The starting design was a nanobody directed at SsrA-binding protein from the Patescibacteria group, and it sat against a patch of the target's strands and neighbouring loops. All the structures and binding outcomes described here were computed, not measured.

Target sequence: MRIENKRAKFDYEVAETFEAGLILTGGEVKSIKAGQVNLTGARIIEKNGRLFVVGMSVPRYQFATDSEYDPGRIRELLFHKKEVTSILSKKQAHGLTLVALSAYNKGDLIKLEIGLVRGKKKYEKREQMKKRDEELALARRLKK

Starting nanobody: EVQLVESGGGLVQAGGSLRLSCVASGINIAEEYMAWYRQPPGNERDWVATIFEDIINYADSVKGRFTVSRDNAKNTLYLQMNSLEPEDTATYYCWDQFNKIWGQGTLVTVSS

This is the structural model for those sequences.
């Protein structure tokens, strides 16, 4: 299972990626493994030397009995302290933004791919749209 | 010491409005992940709303009726509750997720 943040990949150029563990409940793990996770608008924040994902929505697992569940709750990313320091140093030095790129399972564990990213320039988005239009036009011709 | 103190609960008629307050001390509420929860009589605590920086989320049952906000100068979190229904009857709690601290709660009773 792998869920992509498609909006982030459209809006940003990725400079570097990192794999993070997440602190999740059993119900959240079950929902994510079923593909029930939304990363649209998700971003990474720092608080007291720890990294968290914000805006990651995980619907309540249908058989969960936990009535105090916030599907949009913040979730801590599992990194060693020196990893966090390195990521933040690179972010500062290059004026980059941290975003969530994808969520996936790796064996029994759920992982989050985060990225140091930069906004795409106007012409880069125009070129991407041109290539997509050309590919779609070709695909229509080949279907005949 | 981090403390959260709710107030503003009371008895209100269905269709009415109330504004709850949560005054914080020992933290800067502008930098915290804050939420409102409620516990209906005889039931478990349910999530109501969350606010962190520019991110605000609501439970489906309260969307369009409840508004969470804060006043950073007063270090206070608010919950404006409009179009109240008897099902909104509960003890309302504020919650600070980073510090894992609950307030004492304030009772809201909505009569038909």
């Amino acid at each position: 299972m792998r869920i992509e943040n498609k909006r982030a990949k459209f809006d940003y150029e990725v400079a570097e990626t990192f794999e993070a563990g997440l602190i999740l409940t059993g119900g959240e793990v079950k929902s994510i493994k079923a593909g029930q996770v939304n990363l649209t608008g998700a971003r990474i924040i720092e608080k007291n030397g720890r990294l968290f994902v914000v805006g990651m929505s995980v619907p309540r697992y249908q058989f969960a009995t936990d009535s105090e569940y916030d599907p949009g709750r913040i979730r801590e990313l599992l990194f060693h302290k020196k990893e966090v320091t390195s990521i933040l140093s690179k972010k500062q030095a290059h004026g980059l933004t941290l975003v969530a790129l994808s969520a996936y399972n790796k064996g029994d564990l759920i992982k989050l791919e985060i990225g140091l990213v930069r906004g795409k320039k106007k012409y880069e988005k125009r070129e991407q749209m041109k290539k997509r239009d050309e590919e779609l036009a070709l695909a229509r011709r080949l279907k005949k | 010491e981090v403390q959260l103190v709710e107030s503003g609960g009371g008895l209100v008629q269905a269709g009415g409005s109330l504004r709850l307050s949560c005054v914080a001390s020992g933290i800067n509420i502008a930098e915290e992940y804050m939420a409102w929860y409620r516990q209906p009589p005889g039931n478990e605590r349910d999530w109501v709303a969350t606010i962190f920086e520019d991110i605000i989320n609501y439970a489906d049952s309260v969307k369009g009726r409840f508004t969470v906000s804060r006043d950073n100068a007063k270090n206070t979190l608010y919950l404006q509750m409009n179009s109240l229904e008897p099902e909104d009857t509960a003890t309302y709690y504020c919650w600070d997720q980073f510090n894992k601290i609950w307030g004492q709660g304030t009772l809201v009773t909505v009569s038909s």

Numbering runs sequentially along each chain, without an antibody scheme. In the binder's CDR1, Glu32 formed a salt bridge with target Lys47, while Tyr33 hydrogen-bonded to target Asp70 and lay against Ile74. In CDR2, Thr50 also bonded to target Asp70, Phe52 covered target Ile45 and Val54, and Glu53 and Asp54 paired with target Arg43. In CDR3, Gln97 touched target Ile74, and Phe98 rested on the target's Ile45, Lys47, Phe52 and Ile74. Framework Trp47 lay along the target loop from Glu68 to Pro71. Every substitution below was made in the binder, on the best design so far, called the working design.

The first design put glutamine in place of both Glu53 and Ile55, and arginine in place of Asn57. Glu53 had paired with target Arg43, Ile55 had grazed target Arg43 and Val54, and Asn57 had no steady partner. Under these substitutions, predicted affinity moved upward, and this became the working design. Arg57 formed a salt bridge with target Asp70 and a hydrogen bond to the Gly72 backbone. Gln53 held target Arg43 by a hydrogen bond, although Asp54 lost its bridge there. The new grip on the acidic loop probably outweighed that loss.

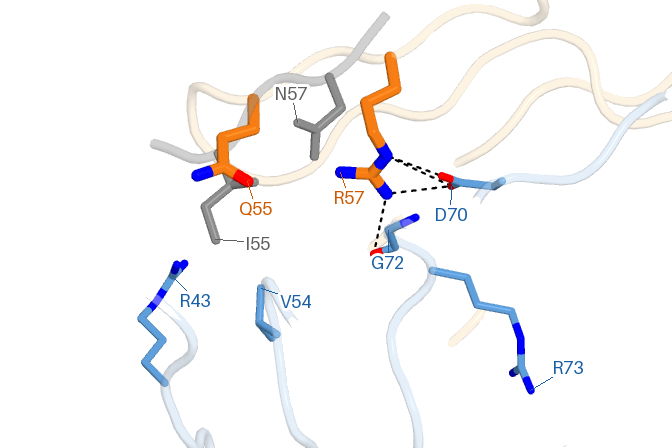
Arginine in place of Asn57 and glutamine in place of Ile55, with old side chains gray, new ones orange, and target residues including Arg43, Asp70 and Gly72 blue. Here and below, any dashes link polar atoms that lie close in one sampled model; the discussion ignores those that don't recur across predictions.

Next came leucine in place of Met34, aspartate in place of Phe52 and Asn99, and glutamate in place of Asp54. Only Phe52 had made steady contact, on target Ile45 and Val54. Modelled binding came out stronger, and all four were carried forward. The new side chains hardly touched the target, but Tyr33 now packed on target Val54 and bonded to Arg43, giving up a bond to the Ile74 backbone. Gln53 let go of target Arg43. Removing the phenylalanine may have let Tyr33 settle onto the strands.

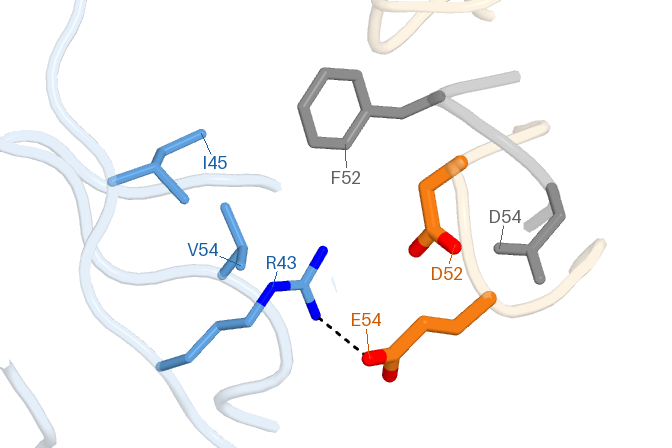
Aspartate in place of Phe52 and glutamate in place of Asp54, with target Arg43, Ile45 and Val54.

Glutamine was then tried in place of Glu32, aspartate in place of Phe98, and alanine in place of Asp99. Glu32 had paired with target Lys47, Phe98 had covered the hydrophobic patch of target Ile45, Phe52 and Ile74, and Asp99 had brushed target Lys47 and Asn48. The predicted complex was much less stable. Gln32 lost the salt bridge, and Asp98 formed one with target Lys47 but left the patch. A charge pair apparently could not replace that nonpolar contact.

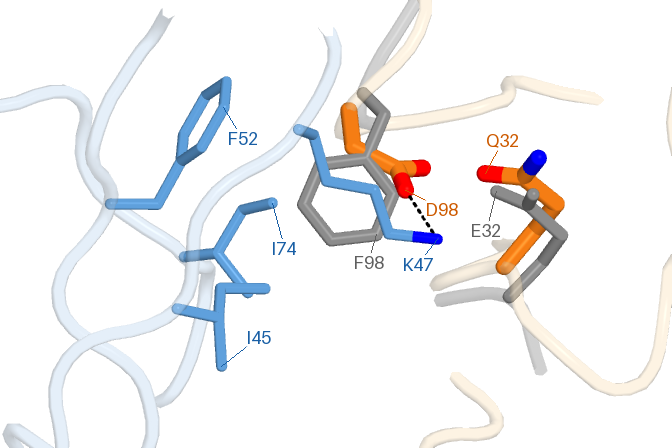
Aspartate in place of Phe98 and glutamine in place of Glu32, with target Ile45, Lys47, Phe52 and Ile74.

Another design had arginine in place of Ala59, tryptophan in place of Gln97, and alanine in place of Phe98. Ala59 had touched target Glu68, and Gln97 had bonded to the backbone of target Ile74, beside the patch under Phe98. Predicted binding strength shrank sharply. The binder shifted, Trp97 reached target Phe52 and Ile74, and Ala98 merely grazed Lys47. A ring supplied from the neighbouring position seemed a poor stand-in.

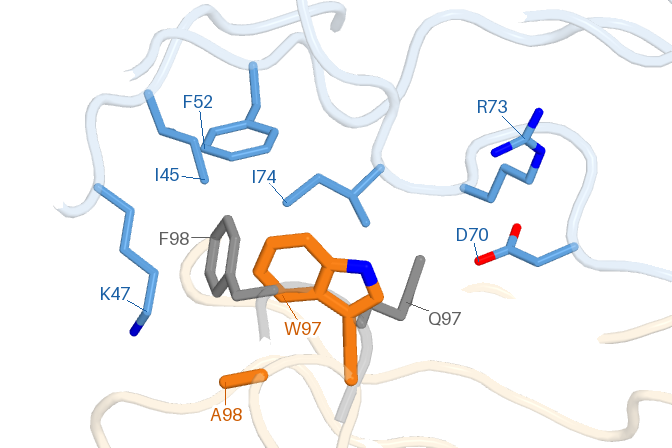
Alanine in place of Phe98 and tryptophan in place of Gln97, with target Ile45, Phe52 and Ile74.

The following design carried isoleucine in place of Glu32 and Arg57, valine in place of Tyr33, and tyrosine in place of Phe98. The old residues had engaged target Lys47, Asp70, Arg43 and the hydrophobic patch, respectively. Set against the working design, it was a weaker binder in the model. The binder moved, the isoleucines could not keep the salt bridges, Val33 lost target Arg43 and Ile45, and Tyr98 lost target Phe52. Any of these losses could have contributed.

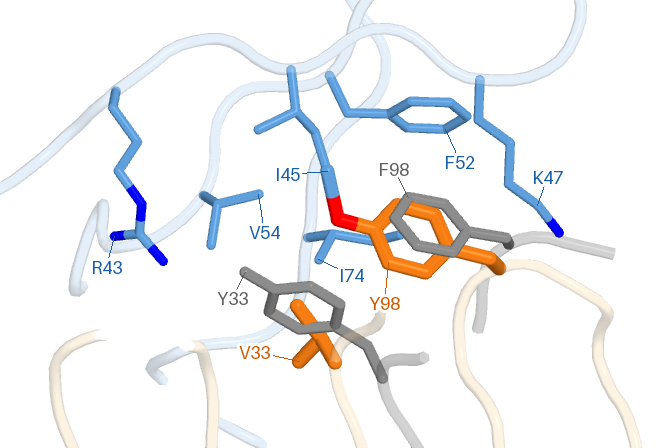
Tyrosine in place of Phe98 and valine in place of Tyr33, with target Arg43, Ile45, Phe52 and Val54.

Methionine in place of Tyr33 was combined with lysine in place of Phe98 and glycine in place of Asp99. Both rings had packed on target Ile45 and Ile74, and Asp99 had lain near Lys47. Per the model, binding moved steeply downward, and the binder could not be placed reliably. Losing both rings and adding a positive charge near target Lys47 were plausible causes.

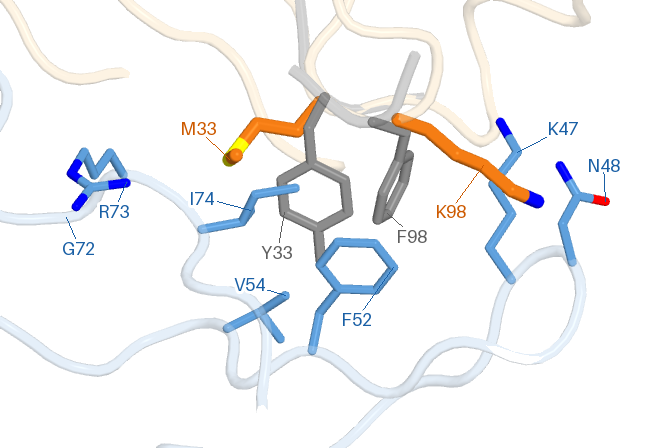
Methionine in place of Tyr33 and lysine in place of Phe98, overlaid on the earlier pose with target Lys47, Phe52 and Ile74.

Then came glutamine in place of Thr50, tyrosine in place of Ala59, and histidine in place of Gln97, whose partners had been target Asp70, Glu68 and Ile74. Predicted affinity dropped a long way, and no dependable arrangement emerged. The larger side chains may have crowded the target loop, but there were no trustworthy contacts to confirm it.

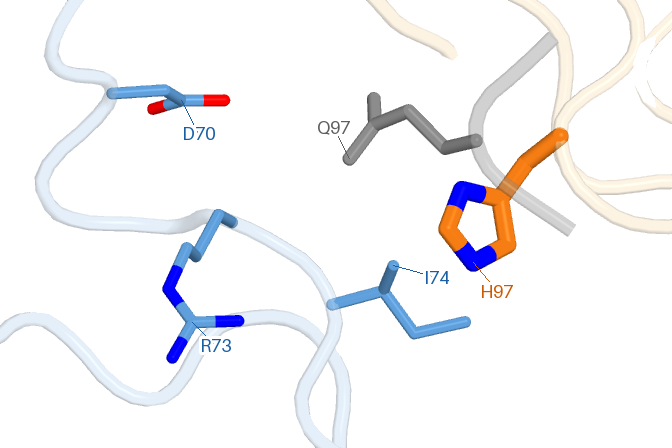
Histidine in place of Gln97, with target Asp70, Arg73 and Ile74.

One design put arginine in place of Tyr33, phenylalanine in place of Glu54, leucine in place of Phe98, and asparagine in place of Asp99. The two rings had shared the hydrophobic surface, while the acids had lightly touched target Arg43 and Lys47. Computed binding came out far weaker. Leu98 kept the patch and Phe54 leaned on target Arg43, but Arg33 retained only target Ile74. Exchanging tyrosine and two acids for a more positive set probably suited this basic surface badly.

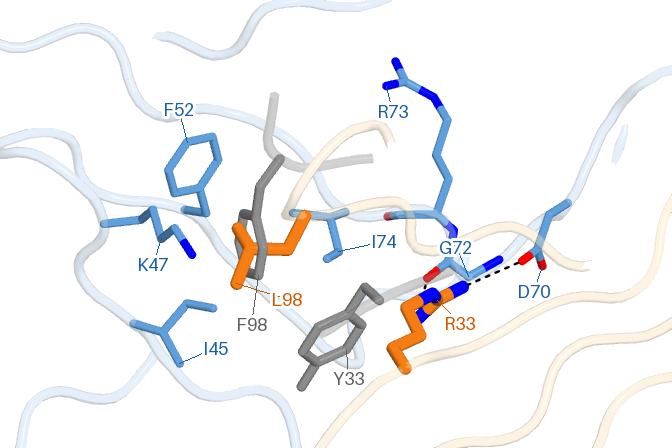
Leucine in place of Phe98 and arginine in place of Tyr33, with target Ile45, Phe52 and Ile74.

Valine in place of Thr50 was paired with glutamine in place of Arg57. Both old residues had bonded to target Asp70. The complex was predicted to be far less stable, and its geometry was uncertain. Valine is about the size of threonine but has no hydroxyl, and glutamine has no charge, so the result suggested that the polar hold on target Asp70 mattered.

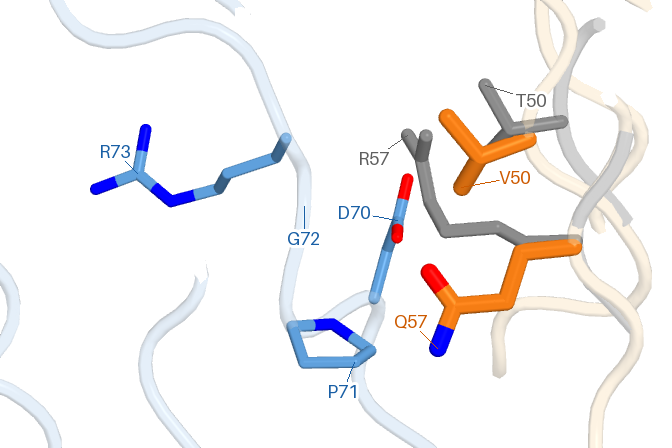
Glutamine in place of Arg57 and valine in place of Thr50, overlaid on the earlier pose with target Asp70 and Gly72.

The next design had glutamine in place of Glu32, tyrosine in place of Glu54 and Arg57, and leucine in place of Phe98. These had contacted target Lys47, Arg43 (faintly), Asp70 and the patch, respectively. Modelled binding strength shrank. Tyr54 packed on target Arg43, Tyr57 on Pro71 and Gly72, and Leu98 stayed on the patch. Binder Asp52 gained a salt bridge with target Arg43, but those to Lys47 and Asp70 vanished, which the added packing apparently did not repay.

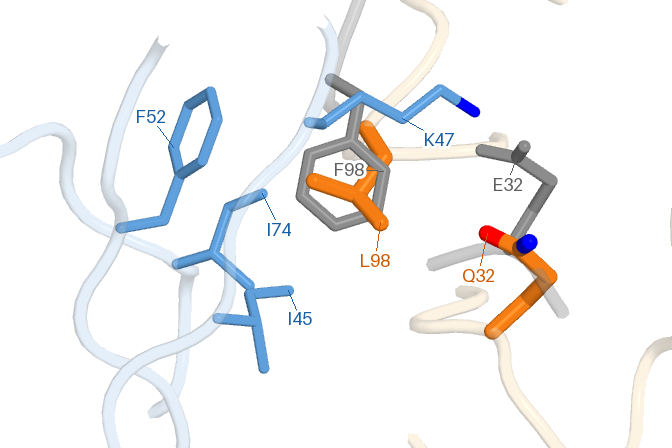
Leucine in place of Phe98 and glutamine in place of Glu32, with target Ile45, Lys47 and Phe52.

Aspartate went in place of both Glu32 and Phe98, with alanine in place of Arg57. This altered the partners of target Lys47, the patch and Asp70. The variant was predicted to be a much weaker binder, with no well-defined placement. Removing the ring and the arginine together probably undermined both the strand and loop contacts.

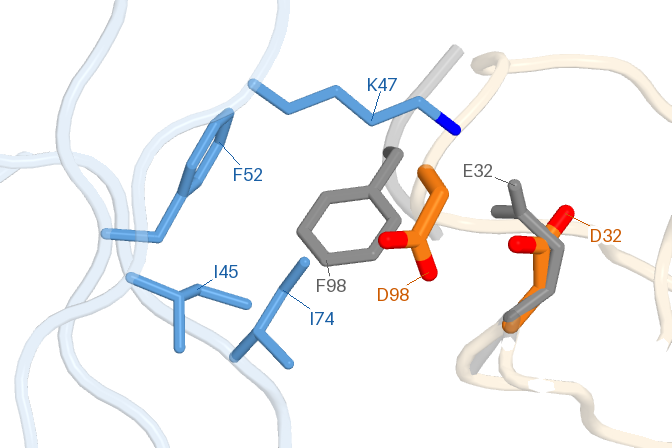
Aspartate in place of Phe98 and Glu32, overlaid on the earlier pose with target Ile45, Lys47 and Phe52.

A further design carried lysine in place of Thr50, asparagine in place of Arg57, tyrosine in place of Phe98, and valine in place of Asp99. The first pair had held target Asp70, and the second had lain by Lys47. In the model, binding fell heavily, and the binder found no convincing position. Lysine might have been expected to suit an aspartate, but it was perhaps too long for the site threonine had occupied.

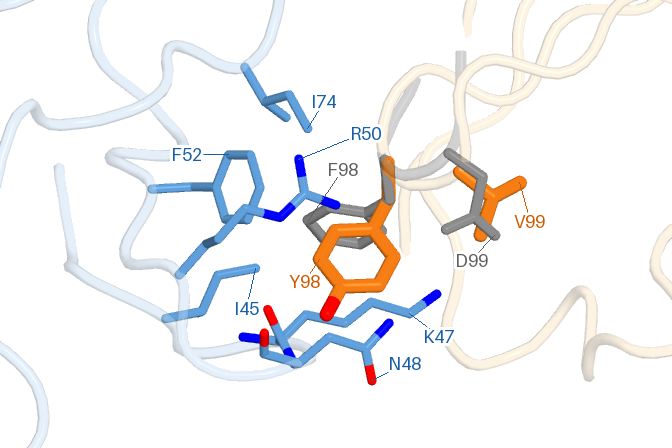
Tyrosine in place of Phe98 and valine in place of Asp99, overlaid on the earlier pose with target Lys47, Arg50 and Phe52.

Phenylalanine in place of Gln53 came with tyrosine in place of Ala59 and Phe98. Gln53 had lacked a steady partner, Ala59 had touched target Glu68, and Phe98 had filled the patch. Computed affinity moved far downward. In a shifted complex, Tyr59 bonded to target Asp66, and Tyr98 bonded to the backbone of target Lys47 and Asn48 while leaving Ile45. Binder Ser61 lost its bond to target Glu68. The new hydrogen bonds seemed to come at the expense of the original fit.

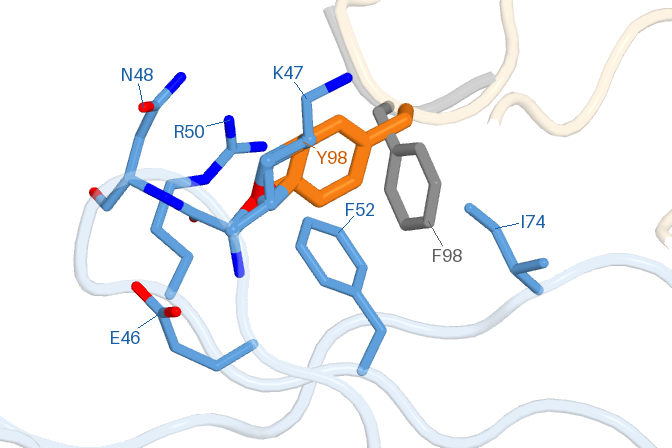
Tyrosine in place of Phe98, with the old binder overlaid on the new pose beside target Lys47, Asn48 and Phe52.

Aspartate in place of Glu32 was next combined with threonine in place of Ile56. Glu32 had paired with target Lys47, and Ile56 had made no lasting contact. Predicted binding came out stronger, and this became the working design. Asp32 kept the salt bridge and Thr56 stayed clear of the target, so their contacts did not explain the gain.

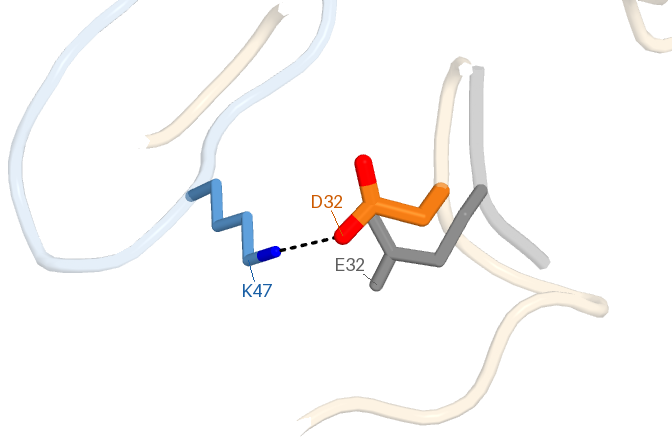
Aspartate in place of Glu32, with target Lys47.

On that background came isoleucine in place of Tyr33, tyrosine in place of Glu54, and aspartate in place of Ala59. Tyr33 had bonded to target Arg43, Glu54 had by now formed a salt bridge with it, and Ala59 had touched target Glu68. The modelled complex was much less stable. Both polar links to target Arg43 disappeared, and the binder slid so that Trp47 and Ser61 released target Glu68. Repulsion between Asp59 and that glutamate may have contributed.

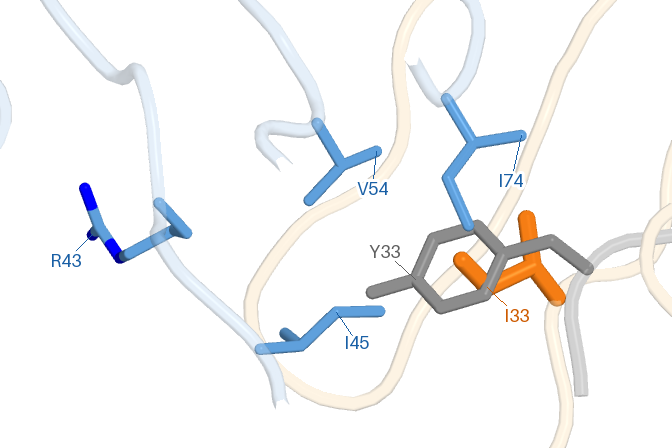
Isoleucine in place of Tyr33, with target Arg43, Ile45, Val54 and Ile74.

Another design put phenylalanine in place of Tyr33, isoleucine in place of Glu54, and arginine in place of Asp99. The first two had held target Arg43, and Asp99 now bridged to target Lys47 and Arg50. Predicted binding strength declined. Phe33 preserved the packing but had no hydroxyl to offer, and Ile54 moved onto target Val54. Arg99 brought a like charge close to target Lys47, and Asp32 lost its bridge there. Poorer charge matching was the likely cost.

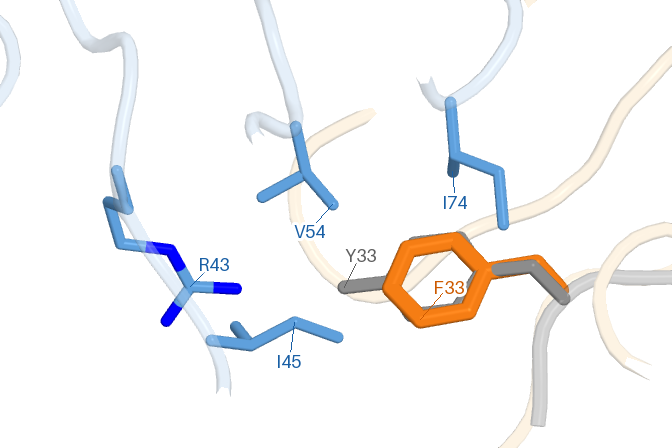
Phenylalanine in place of Tyr33, with target Arg43, Ile45, Val54 and Ile74.

Phenylalanine in place of Tyr33 was also tried with leucine in place of Glu54, asparagine in place of Arg57, and tyrosine in place of Phe98. The old residues had held target Arg43, Asp70 and the patch. This was a far weaker binder by prediction, and its docking was unresolved. Keeping two aromatic rings apparently could not compensate for the missing polar anchors.

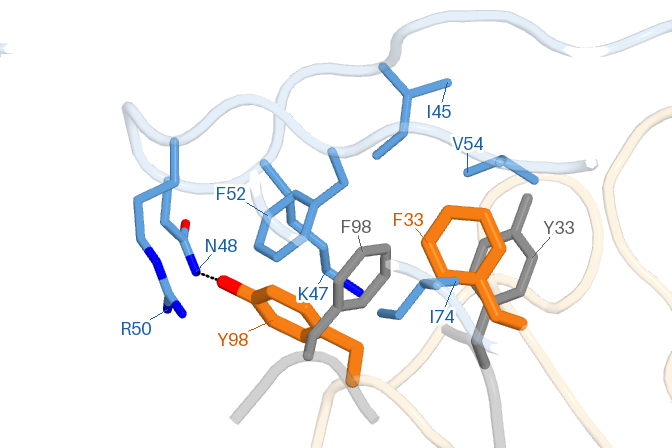
Tyrosine in place of Phe98 and phenylalanine in place of Tyr33, with target Ile45, Phe52, Val54 and Ile74.

Proline in place of Ile27 was combined with aspartate in place of Tyr33 and Gln53, and histidine in place of Phe98. Ile27 and Gln53 had only skimmed target Lys47 and Arg43, whereas the rings had covered the hydrophobic surface. Per the model, binding moved strongly downward, with no reliable structure for the complex. Polar side chains were probably poor cover for that surface, and proline may also have distorted CDR1.

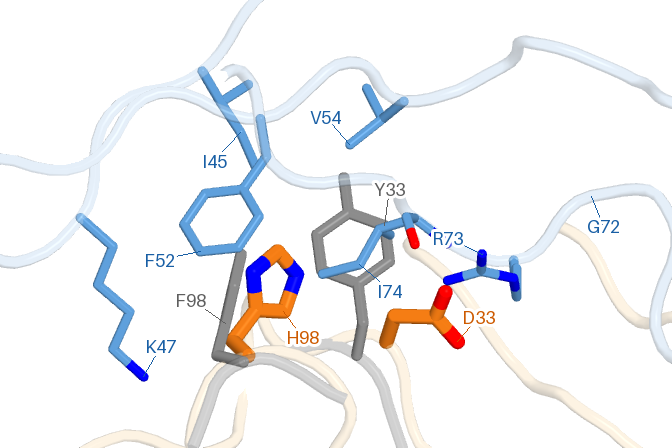
Histidine in place of Phe98 and aspartate in place of Tyr33, overlaid on the earlier pose with target Ile45, Phe52 and Ile74.

The best design overall was therefore the one that introduced Asp32 and Thr56, while retaining Leu34, Asp52, Gln53, Glu54, Gln55, Arg57 and Asp99 from earlier. It was predicted to bind far better than the start, with a confidently modelled interface.

Final nanobody: EVQLVESGGGLVQAGGSLRLSCVASGINIAEDYLAWYRQPPGNERDWVATIDQEQTRYADSVKGRFTVSRDNAKNTLYLQMNSLEPEDTATYYCWDQFDKIWGQGTLVTVSS

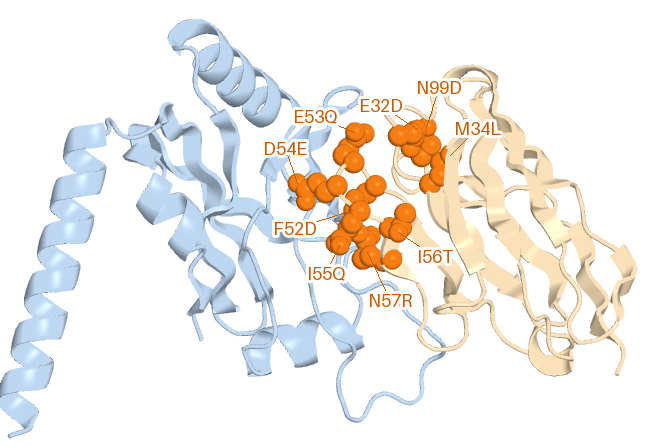
The whole final complex, with the target pale blue, the binder pale orange, and side chains that differ from the start as orange spheres.

Because substitutions always came in groups, the lessons about single positions remained inferences. The predictions favored a hydrophobic centre, with binder Phe98 on target Ile45, Phe52 and Ile74, and Tyr33 on target Ile45, Val54 and Ile74, its hydroxyl available to Arg43. Around that centre they favored matched charges: acids at binder positions 32, 54 and 99 facing target Lys47, Arg43 and Arg50, and arginine at 57 facing target Asp70. Along the target loop they favored threonine at 50 for Asp70, a small alanine at 59 beside Glu68, and glutamine at 97 for the Ile74 backbone, supported by framework Asp46, Trp47 and Ser61. They disfavored designs that replaced either central ring, traded salt bridges for nonpolar packing, enlarged positions 50 or 59, or put like charges beside target Lys47 or Glu68.